Engineer: The binder covers a surface of helices and connecting loops, where aromatic side chains lie among charged ones, on a HEAT repeat domain-containing protein from Mycobacteriaceae.

The target sequence is: MEDLAAVGVRCYTIGHFKATTAPSAIPVFVDWLTHLEARIPGEETHHRNIIRIGLIWNLHDRAAQGKQHVVDLMLAQIRHQPPLTRGAQDSALSTLSFVATARHFDQIVELLAEPIDMAGRSWLVSYLGKVKTDEARDLAVSYLDSPYTAFALKALIQMKAAGVRDLVAPYVGSEHAEIRKYARRAMERLA

The starting minibinder, of 64 residues, is: MEKYLKLIKDVKENADAETKFRVGRQLWAEVADEVEEALKSGDVTKKEEKEYIILFAMLADLMD

Folding the sequences together gives this model.
Amino acid sequence: MEDLAAVGVRCYTIGHFKATTAPSAIPVFVDWLTHLEARIPGEETHHRNIIRIGLIWNLHDRAAQGKQHVVDLMLAQIRHQPPLTRGAQDSALSTLSFVATARHFDQIVELLAEPIDMAGRSWLVSYLGKVKTDEARDLAVSYLDSPYTAFALKALIQMKAAGVRDLVAPYVGSEHAEIRKYARRAMERLA
Amino acid sequence: MEKYLKLIKDVKENADAETKFRVGRQLWAEVADEVEEALKSGDVTKKEEKEYIILFAMLADLMD
């Protein structure tokens, strides 16, 4: 219980700074995360992990979108050796998926081919919605018949995918309310 | 599962954007730990697997 409060307090402090929408803070978060092991040396303790996660979530911000050095920093967390905690990896996948643009498609596809957890894969599937190519559409379609159906539908809607109505239509009758919701939205919005 | 659905609904209806984002990321971490431990132990059906991902979709919407 107190561990949750301690995590909340530290992340909350960093999160409050993010909530003030201060784009000039992005370089500060990048500097701290880049040099985190130098500033808090040793093994990845619970304390350093909490700070890392907070820094990663503060980079989950519109001011960081498209910045290659932020994308590279998230990839460094995801591929860190020794491996970071699941929480840190998922947080980095979330921020990566948010800040990456269409030009980062190949890097995201590379990650989709690697073993990642279900939470992280959900973030990467949602990213596909930013990419308006036949390849991204076909990849999102490949997730329709999977646990990731809702994220695939959202991605197809966001990218304004062409030629997929027949593939989406069966999901209008899904037993899952959230899937029916996105399938109906897709049928309404996609040509 | 139902405890998360009730909490997501309550937060969606009653909280400001900052609280939605903070709660969303906290619940994301909790759900991720739960499903991955259940997968490791072999304690997840294919139906449950999809339900967890649907829960992630609801959390993503909350954090928007």

How do they meet?

Analyst: The structures and outcomes here all come from computation, with nothing measured in a laboratory. The binder's helix 2 runs from target Trp57 past Trp123 to Met118, while its helix 3 lies across target Pro147, Phe151 and Glu178. Each variant is built on the running best and compared with it.

Engineer: What do Q26D and A57F do to the starting design?

Analyst: Predicted affinity is higher, and both substitutions enter the running best. On helix 3, Ala57 touches only target Phe151, whereas Phe57 also reaches Ala150, Lys154, Glu178 and Tyr182. Binder Asp64 gains a salt bridge to target Lys154 too. Position 26 has no steady contact before or after, so a ring filling spare room is the likelier cause, though the two changes aren't separated.

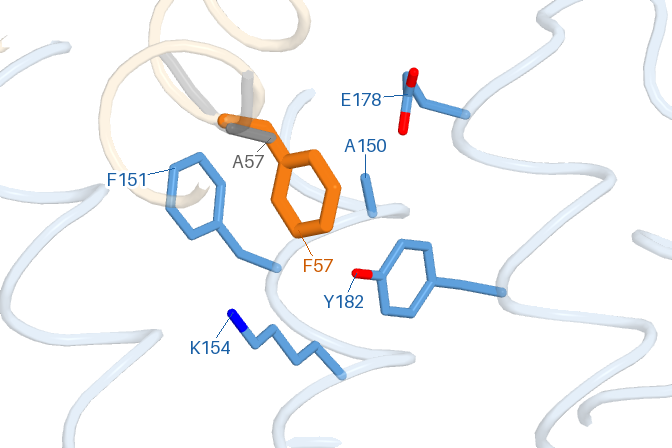
A57F among target Ala150, Phe151, Lys154, Glu178 and Tyr182, with the old side chain gray, the new one orange and the target's residues blue. Throughout, dashed lines are the polar contacts of just the one model drawn; only those that persist from model to model count as bonds in the text.

Engineer: How about F21Y with I53D?

Analyst: The modelled interaction gets weaker. Ile53 on helix 3 rests against target Met118, Pro147, Tyr148 and Phe151. Aspartate loses Met118 and Phe151, and its hydrogen bond to the target's Thr149 backbone probably cannot repay putting a charge in such nonpolar surroundings. On helix 2, Tyr21 keeps target Trp57 but trades Lys18 and His60 for Phe17, which may also cost something.

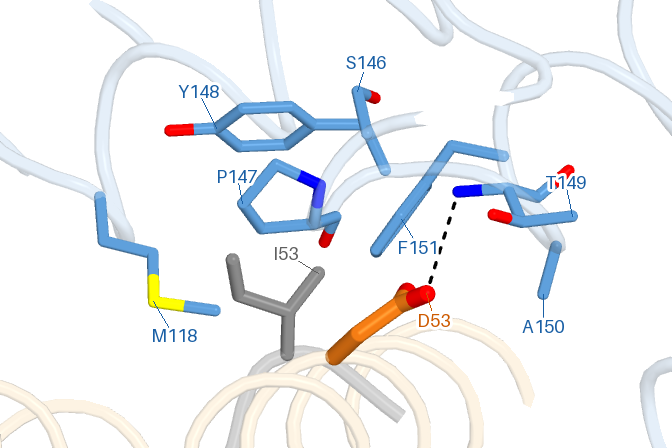
I53D beside target Met118, Pro147, Tyr148, Thr149 and Phe151.

Engineer: And if I53D is paired with V35T?

Analyst: That is predicted to be harmful too. Binder position 35 touches target Met118 as either valine or threonine. Asp53 bonds to the backbone of target Thr149 and Ala150 but again lets go of Met118 and Phe151, making the shared aspartate the main suspect.

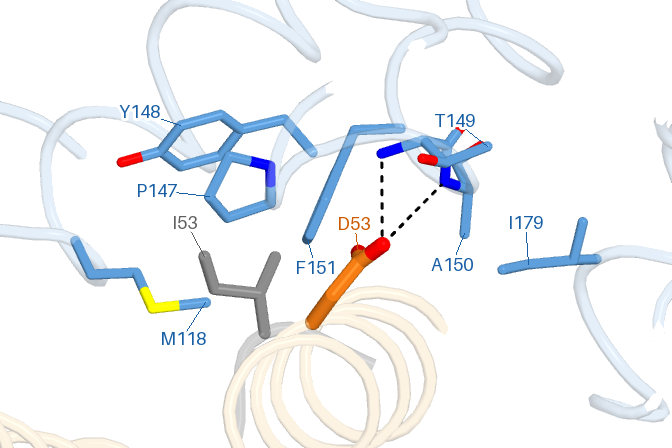
I53D with target Met118, Thr149, Ala150 and Phe151.

Engineer: What happens with F21E and R25L, both on helix 2?

Analyst: They are predicted to destabilize the complex. Glu21 forms a salt bridge with target Lys18 but gives up the ring's contacts with Trp57 and His60. Leu25 still leans on target Trp57, yet cannot make arginine's hydrogen bond to the backbone of Gly15. Either loss could be responsible.

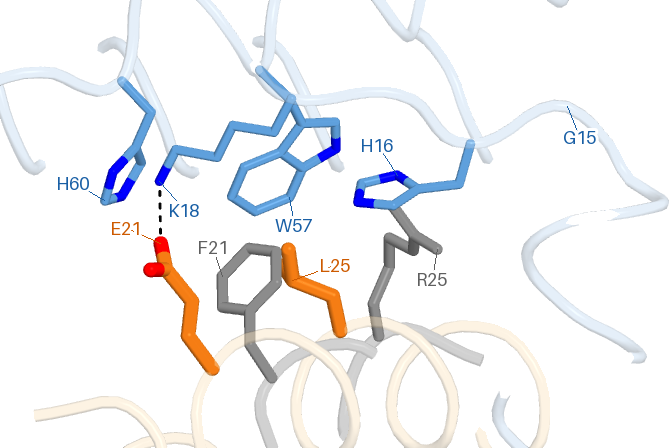
F21E and R25L near target Gly15, Lys18, Trp57 and His60.

Engineer: What about R22F with I53P?

Analyst: Predicted affinity is lower. Binder Phe22 touches target His16 and Lys18 without arginine's hydrogen bond to His16. Binder Pro53 keeps target Met118 and Pro147 but loses Tyr148 and Phe151. Proline also lacks the backbone hydrogen that a helix uses for bonding, so it may distort helix 3.

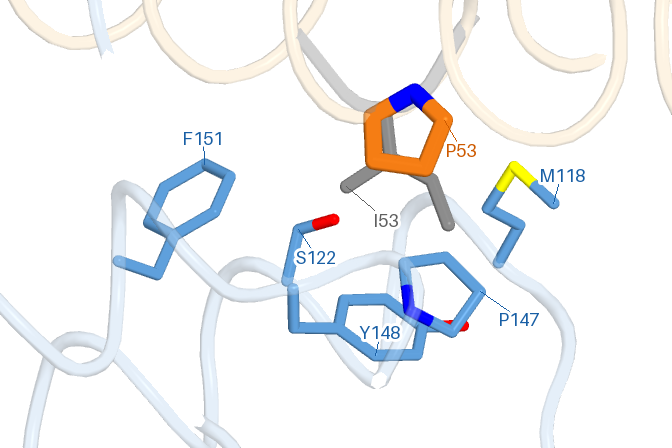
I53P beside target Met118, Pro147, Tyr148 and Phe151.

Engineer: How do D33E and K50L fare?

Analyst: They are predicted to be tolerated, with no gain, so the running best stays. Binder Glu33 loses aspartate's salt bridge to target Arg86, which appears dispensable. Leu50 on helix 3 lies against target Pro147 and His176 as lysine does, suggesting that lysine's carbon chain matters more there than its charge.

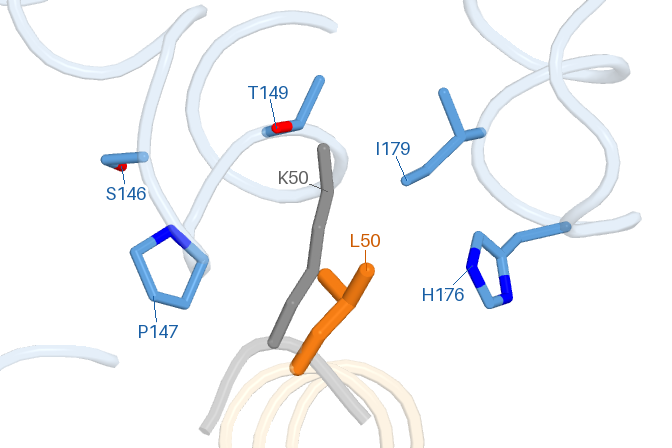
K50L next to target Pro147, His176 and Ile179.

Engineer: And R22F together with K50T?

Analyst: Predicted affinity is about the same. Binder Thr50 retains target Pro147 and His176, while Phe22 exchanges arginine's hydrogen bond for contact along target Gly15, His16 and Phe17. Since R22F is accommodated here, proline looks the more probable culprit in the earlier pairing.

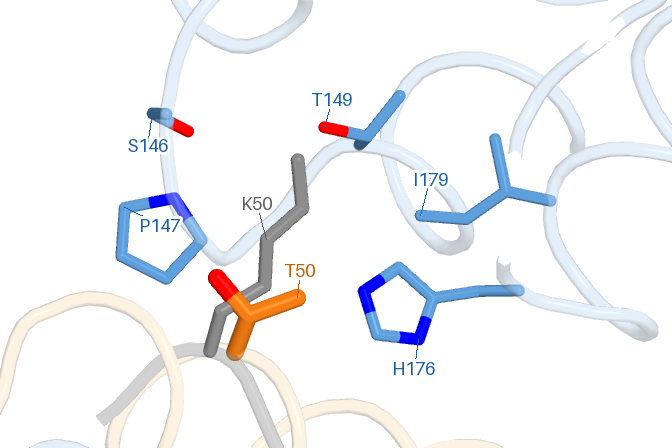
K50T next to target Pro147, Thr149 and His176.

Engineer: What comes of R25F and D61W?

Analyst: The modelled interaction gets far weaker. Binder Phe25 meets the target's Ile53 and Trp57 but loses the bond to its Gly15 backbone. On helix 3, Asp61 only grazes target Lys154 and Tyr182, and tryptophan merely brushes Tyr182. Binder Trp28, Lys50 and Phe56 each lose a contact as well, so the new rings may disturb how both helices sit, though neither can be blamed alone.

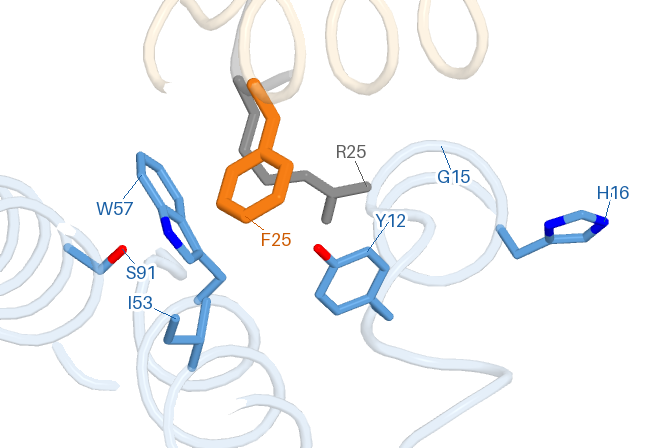
R25F among target Gly15, His16, Ile53 and Trp57.

Engineer: Suppose helix 3 takes F57W and A60V?

Analyst: The pair is predicted to be damaging. The binder's Trp57 keeps phenylalanine's partners and adds a hydrogen bond to target Glu178, and Val60 touches target Trp123 and Phe151 as alanine does. However, binder Ile54 comes away from target His176 and Glu178. Perhaps the extra bulk levers that part of the helix outward.

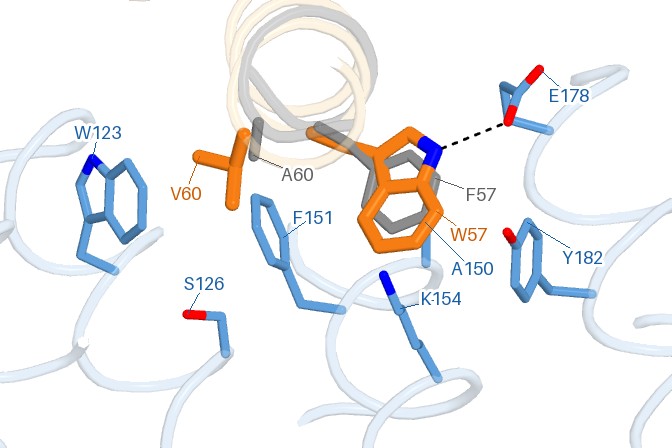
F57W and A60V with target Trp123, Phe151, Glu178 and Tyr182.

Engineer: What about R25Y and F57V?

Analyst: Predicted affinity is much lower. Binder Val57 cannot reach target Lys154 or Tyr182, and the salt bridge from binder Asp64 disappears, undoing much of what came with phenylalanine. Binder Tyr25 keeps target Trp57 but loses the Gly15 bond. Both may contribute, and phenylalanine seems the best fit at 57 among the sizes tried.

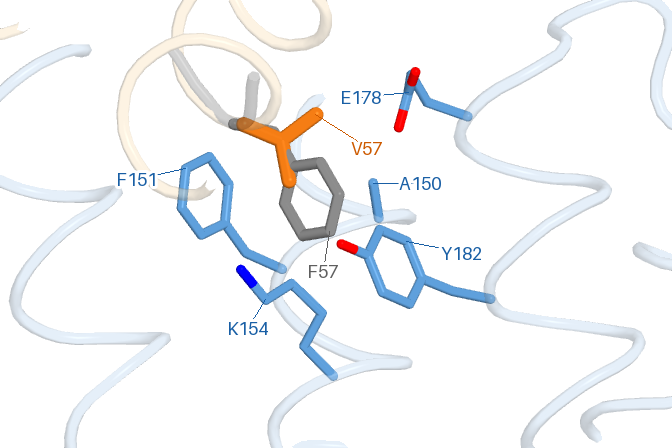
F57V among target Phe151, Lys154, Glu178 and Tyr182.

Engineer: How does E49K with F56L turn out?

Analyst: It is predicted to be harmless, without improving anything. On helix 3, Lys49 holds on to target Met118 but loses Pro147. Leu56 keeps target Ala119 while dropping Met118 and Phe151. The ring at binder position 56 apparently contributes less than its contacts suggest.

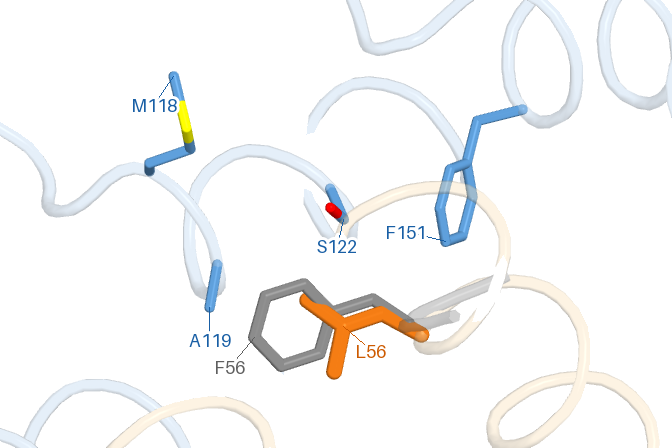
F56L near target Met118, Ala119, Ser122 and Phe151.

Engineer: And F21Q with R25N?

Analyst: These substitutions are predicted to destabilize the complex. Binder Gln21 has no lasting contact where phenylalanine meets target Lys18, Trp57 and His60. Binder Asn25 touches target His16 in place of Gly15 and Trp57. Both positions thus leave the target's tryptophan, whose broad ring these smaller polar groups probably cover poorly.

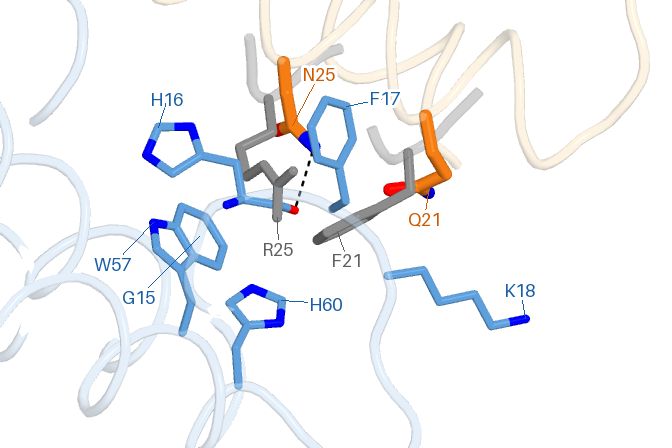
F21Q and R25N near target His16, Lys18, Trp57 and His60.

Engineer: What do R22S and F56A do?

Analyst: The modelled interaction is essentially unchanged. Binder Ser22 loses target His16, and Ala56 leaves target Met118 and Ala119 and only skims Phe151. Neither large side chain seems essential, although a new hydrogen bond from binder Trp28 to target Asp90 may offset some loss.

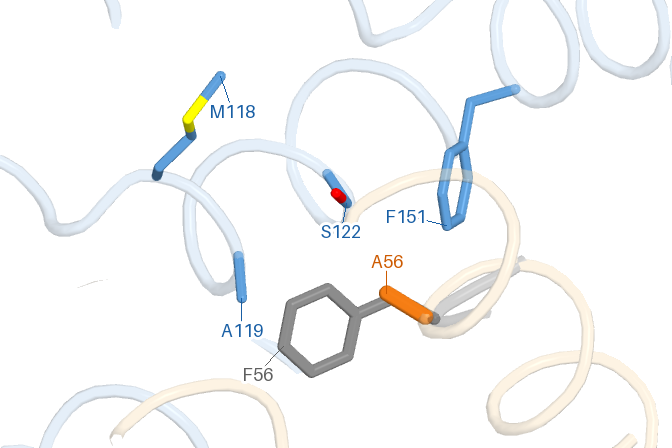
F56A near target Met118, Ala119 and Phe151.

Engineer: How about E18I and R22H, early in helix 2?

Analyst: Predicted affinity holds level. Binder Glu18 has no steady partner, while isoleucine finds target Ala19. Binder His22 stays against target His16, as arginine does, and bonds to the backbone of His16 and Phe17. Extra contact with this target loop seems to count for little.

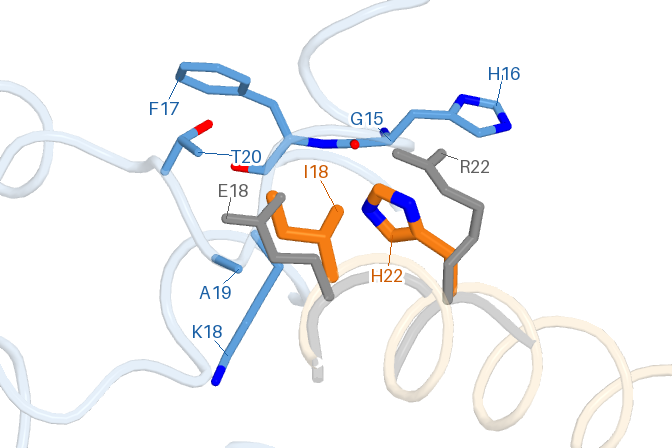
E18I and R22H along target His16, Phe17, Lys18 and Ala19.

Engineer: And E18H with K50R?

Analyst: They are predicted to be tolerated, but no better. Binder His18 picks up target His16. Binder Arg50 keeps target Pro147 and His176 and adds hydrogen bonds to Thr149 and the Ser146 backbone. Such bonds may simply replace those the same groups would make with water.

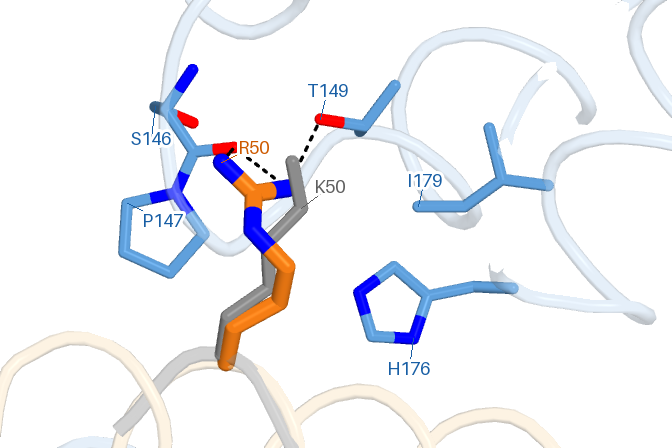
K50R beside target Ser146, Pro147, Thr149 and His176.

Engineer: What is the effect of I54A and M63Q?

Analyst: They are predicted to be severely damaging. Ile54 on helix 3 nestles against target His176, Glu178 and Ile179, and alanine holds none of them. Binder Met63 spans target Trp57 and Trp123, whereas glutamine keeps only Trp123. Lost nonpolar packing is a plausible cause, though each position's share is unknown.

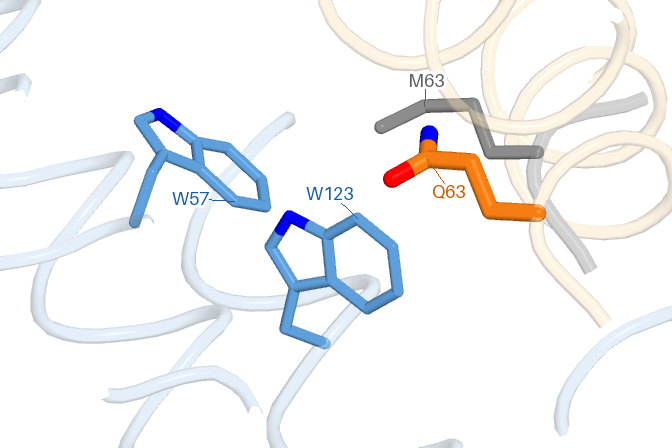
M63Q with target Trp57 and Trp123.

Engineer: What about K50L with D64E?

Analyst: There is little change in predicted affinity. Binder Leu50 again preserves the contacts with target Pro147 and His176. At the binder's tail, Glu64 pairs with target Lys154 just as aspartate does, so either acid appears to serve.

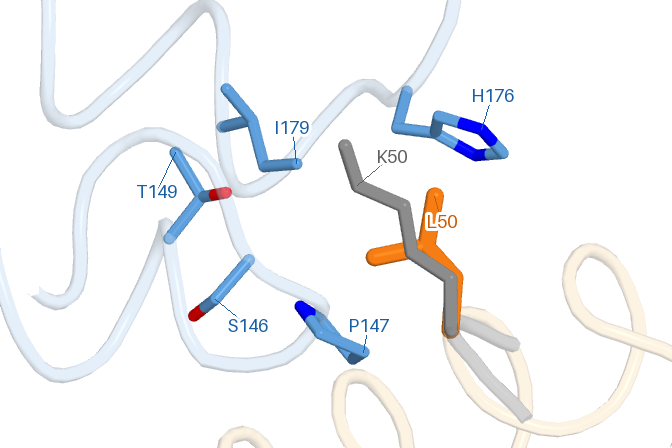
K50L beside target Ser146, Pro147 and His176.

Engineer: How do W28F and I53V fare?

Analyst: The modelled interaction gets stronger, and this variant becomes the running best. On helix 2, Phe28 keeps target Ala119 and Trp123 but loses Ser122. Binder Val53 gives up target Met118 while retaining Pro147, Tyr148 and, unlike aspartate or proline, Phe151. The smaller nonpolar side chains may settle more easily, but the contacts don't explain the gain or show which substitution supplies it.

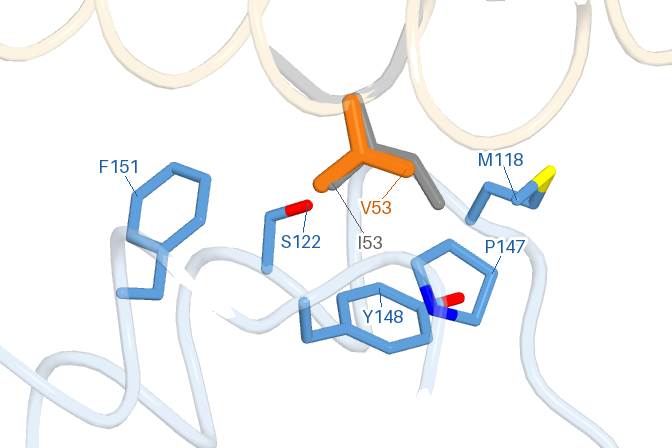
I53V beside target Met118, Pro147, Tyr148 and Phe151.

Engineer: Which design comes out best overall?

Analyst: The one carrying Q26D, W28F, I53V and A57F. Its predicted affinity is far higher than the starting design's, and its interface is modelled with confidence.

Its sequence is: MEKYLKLIKDVKENADAETKFRVGRDLFAEVADEVEEALKSGDVTKKEEKEYVILFFMLADLMD

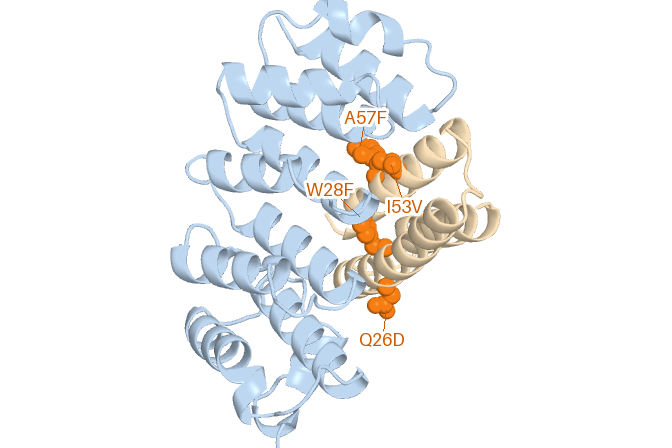
The whole final complex, with the target pale blue, the binder pale orange and the side chains of Q26D, W28F, I53V and A57F as orange spheres.

Engineer: So what does this target want from a binder?

Analyst: The predictions favor nonpolar side chains of well-matched size, though paired substitutions make each assignment an inference. On helix 3, that means phenylalanine at 57 against target Phe151 and Tyr182, valine or isoleucine at 53 against target Pro147, Tyr148 and Phe151, and isoleucine at 54 against target His176 and Ile179. Binder Met63 bridges the target's Trp57 and Trp123. On helix 2, they favor Phe21 and Arg25 over target Trp57, and an aromatic ring at 28, phenylalanine in the best design, beside target Trp123.

Binder positions 18, 22, 33, 49, 50 and 56 accept the changes tried, and 64 takes either acid. The predictions argue against aspartate or proline at 53, more polar residues at 21, replacing Arg25, enlarging 57 and 60 together, shrinking 57, or trimming 54 while making 63 polar. Added hydrogen bonds bring no evident gain in predicted affinity, so preserving the nonpolar fit comes first.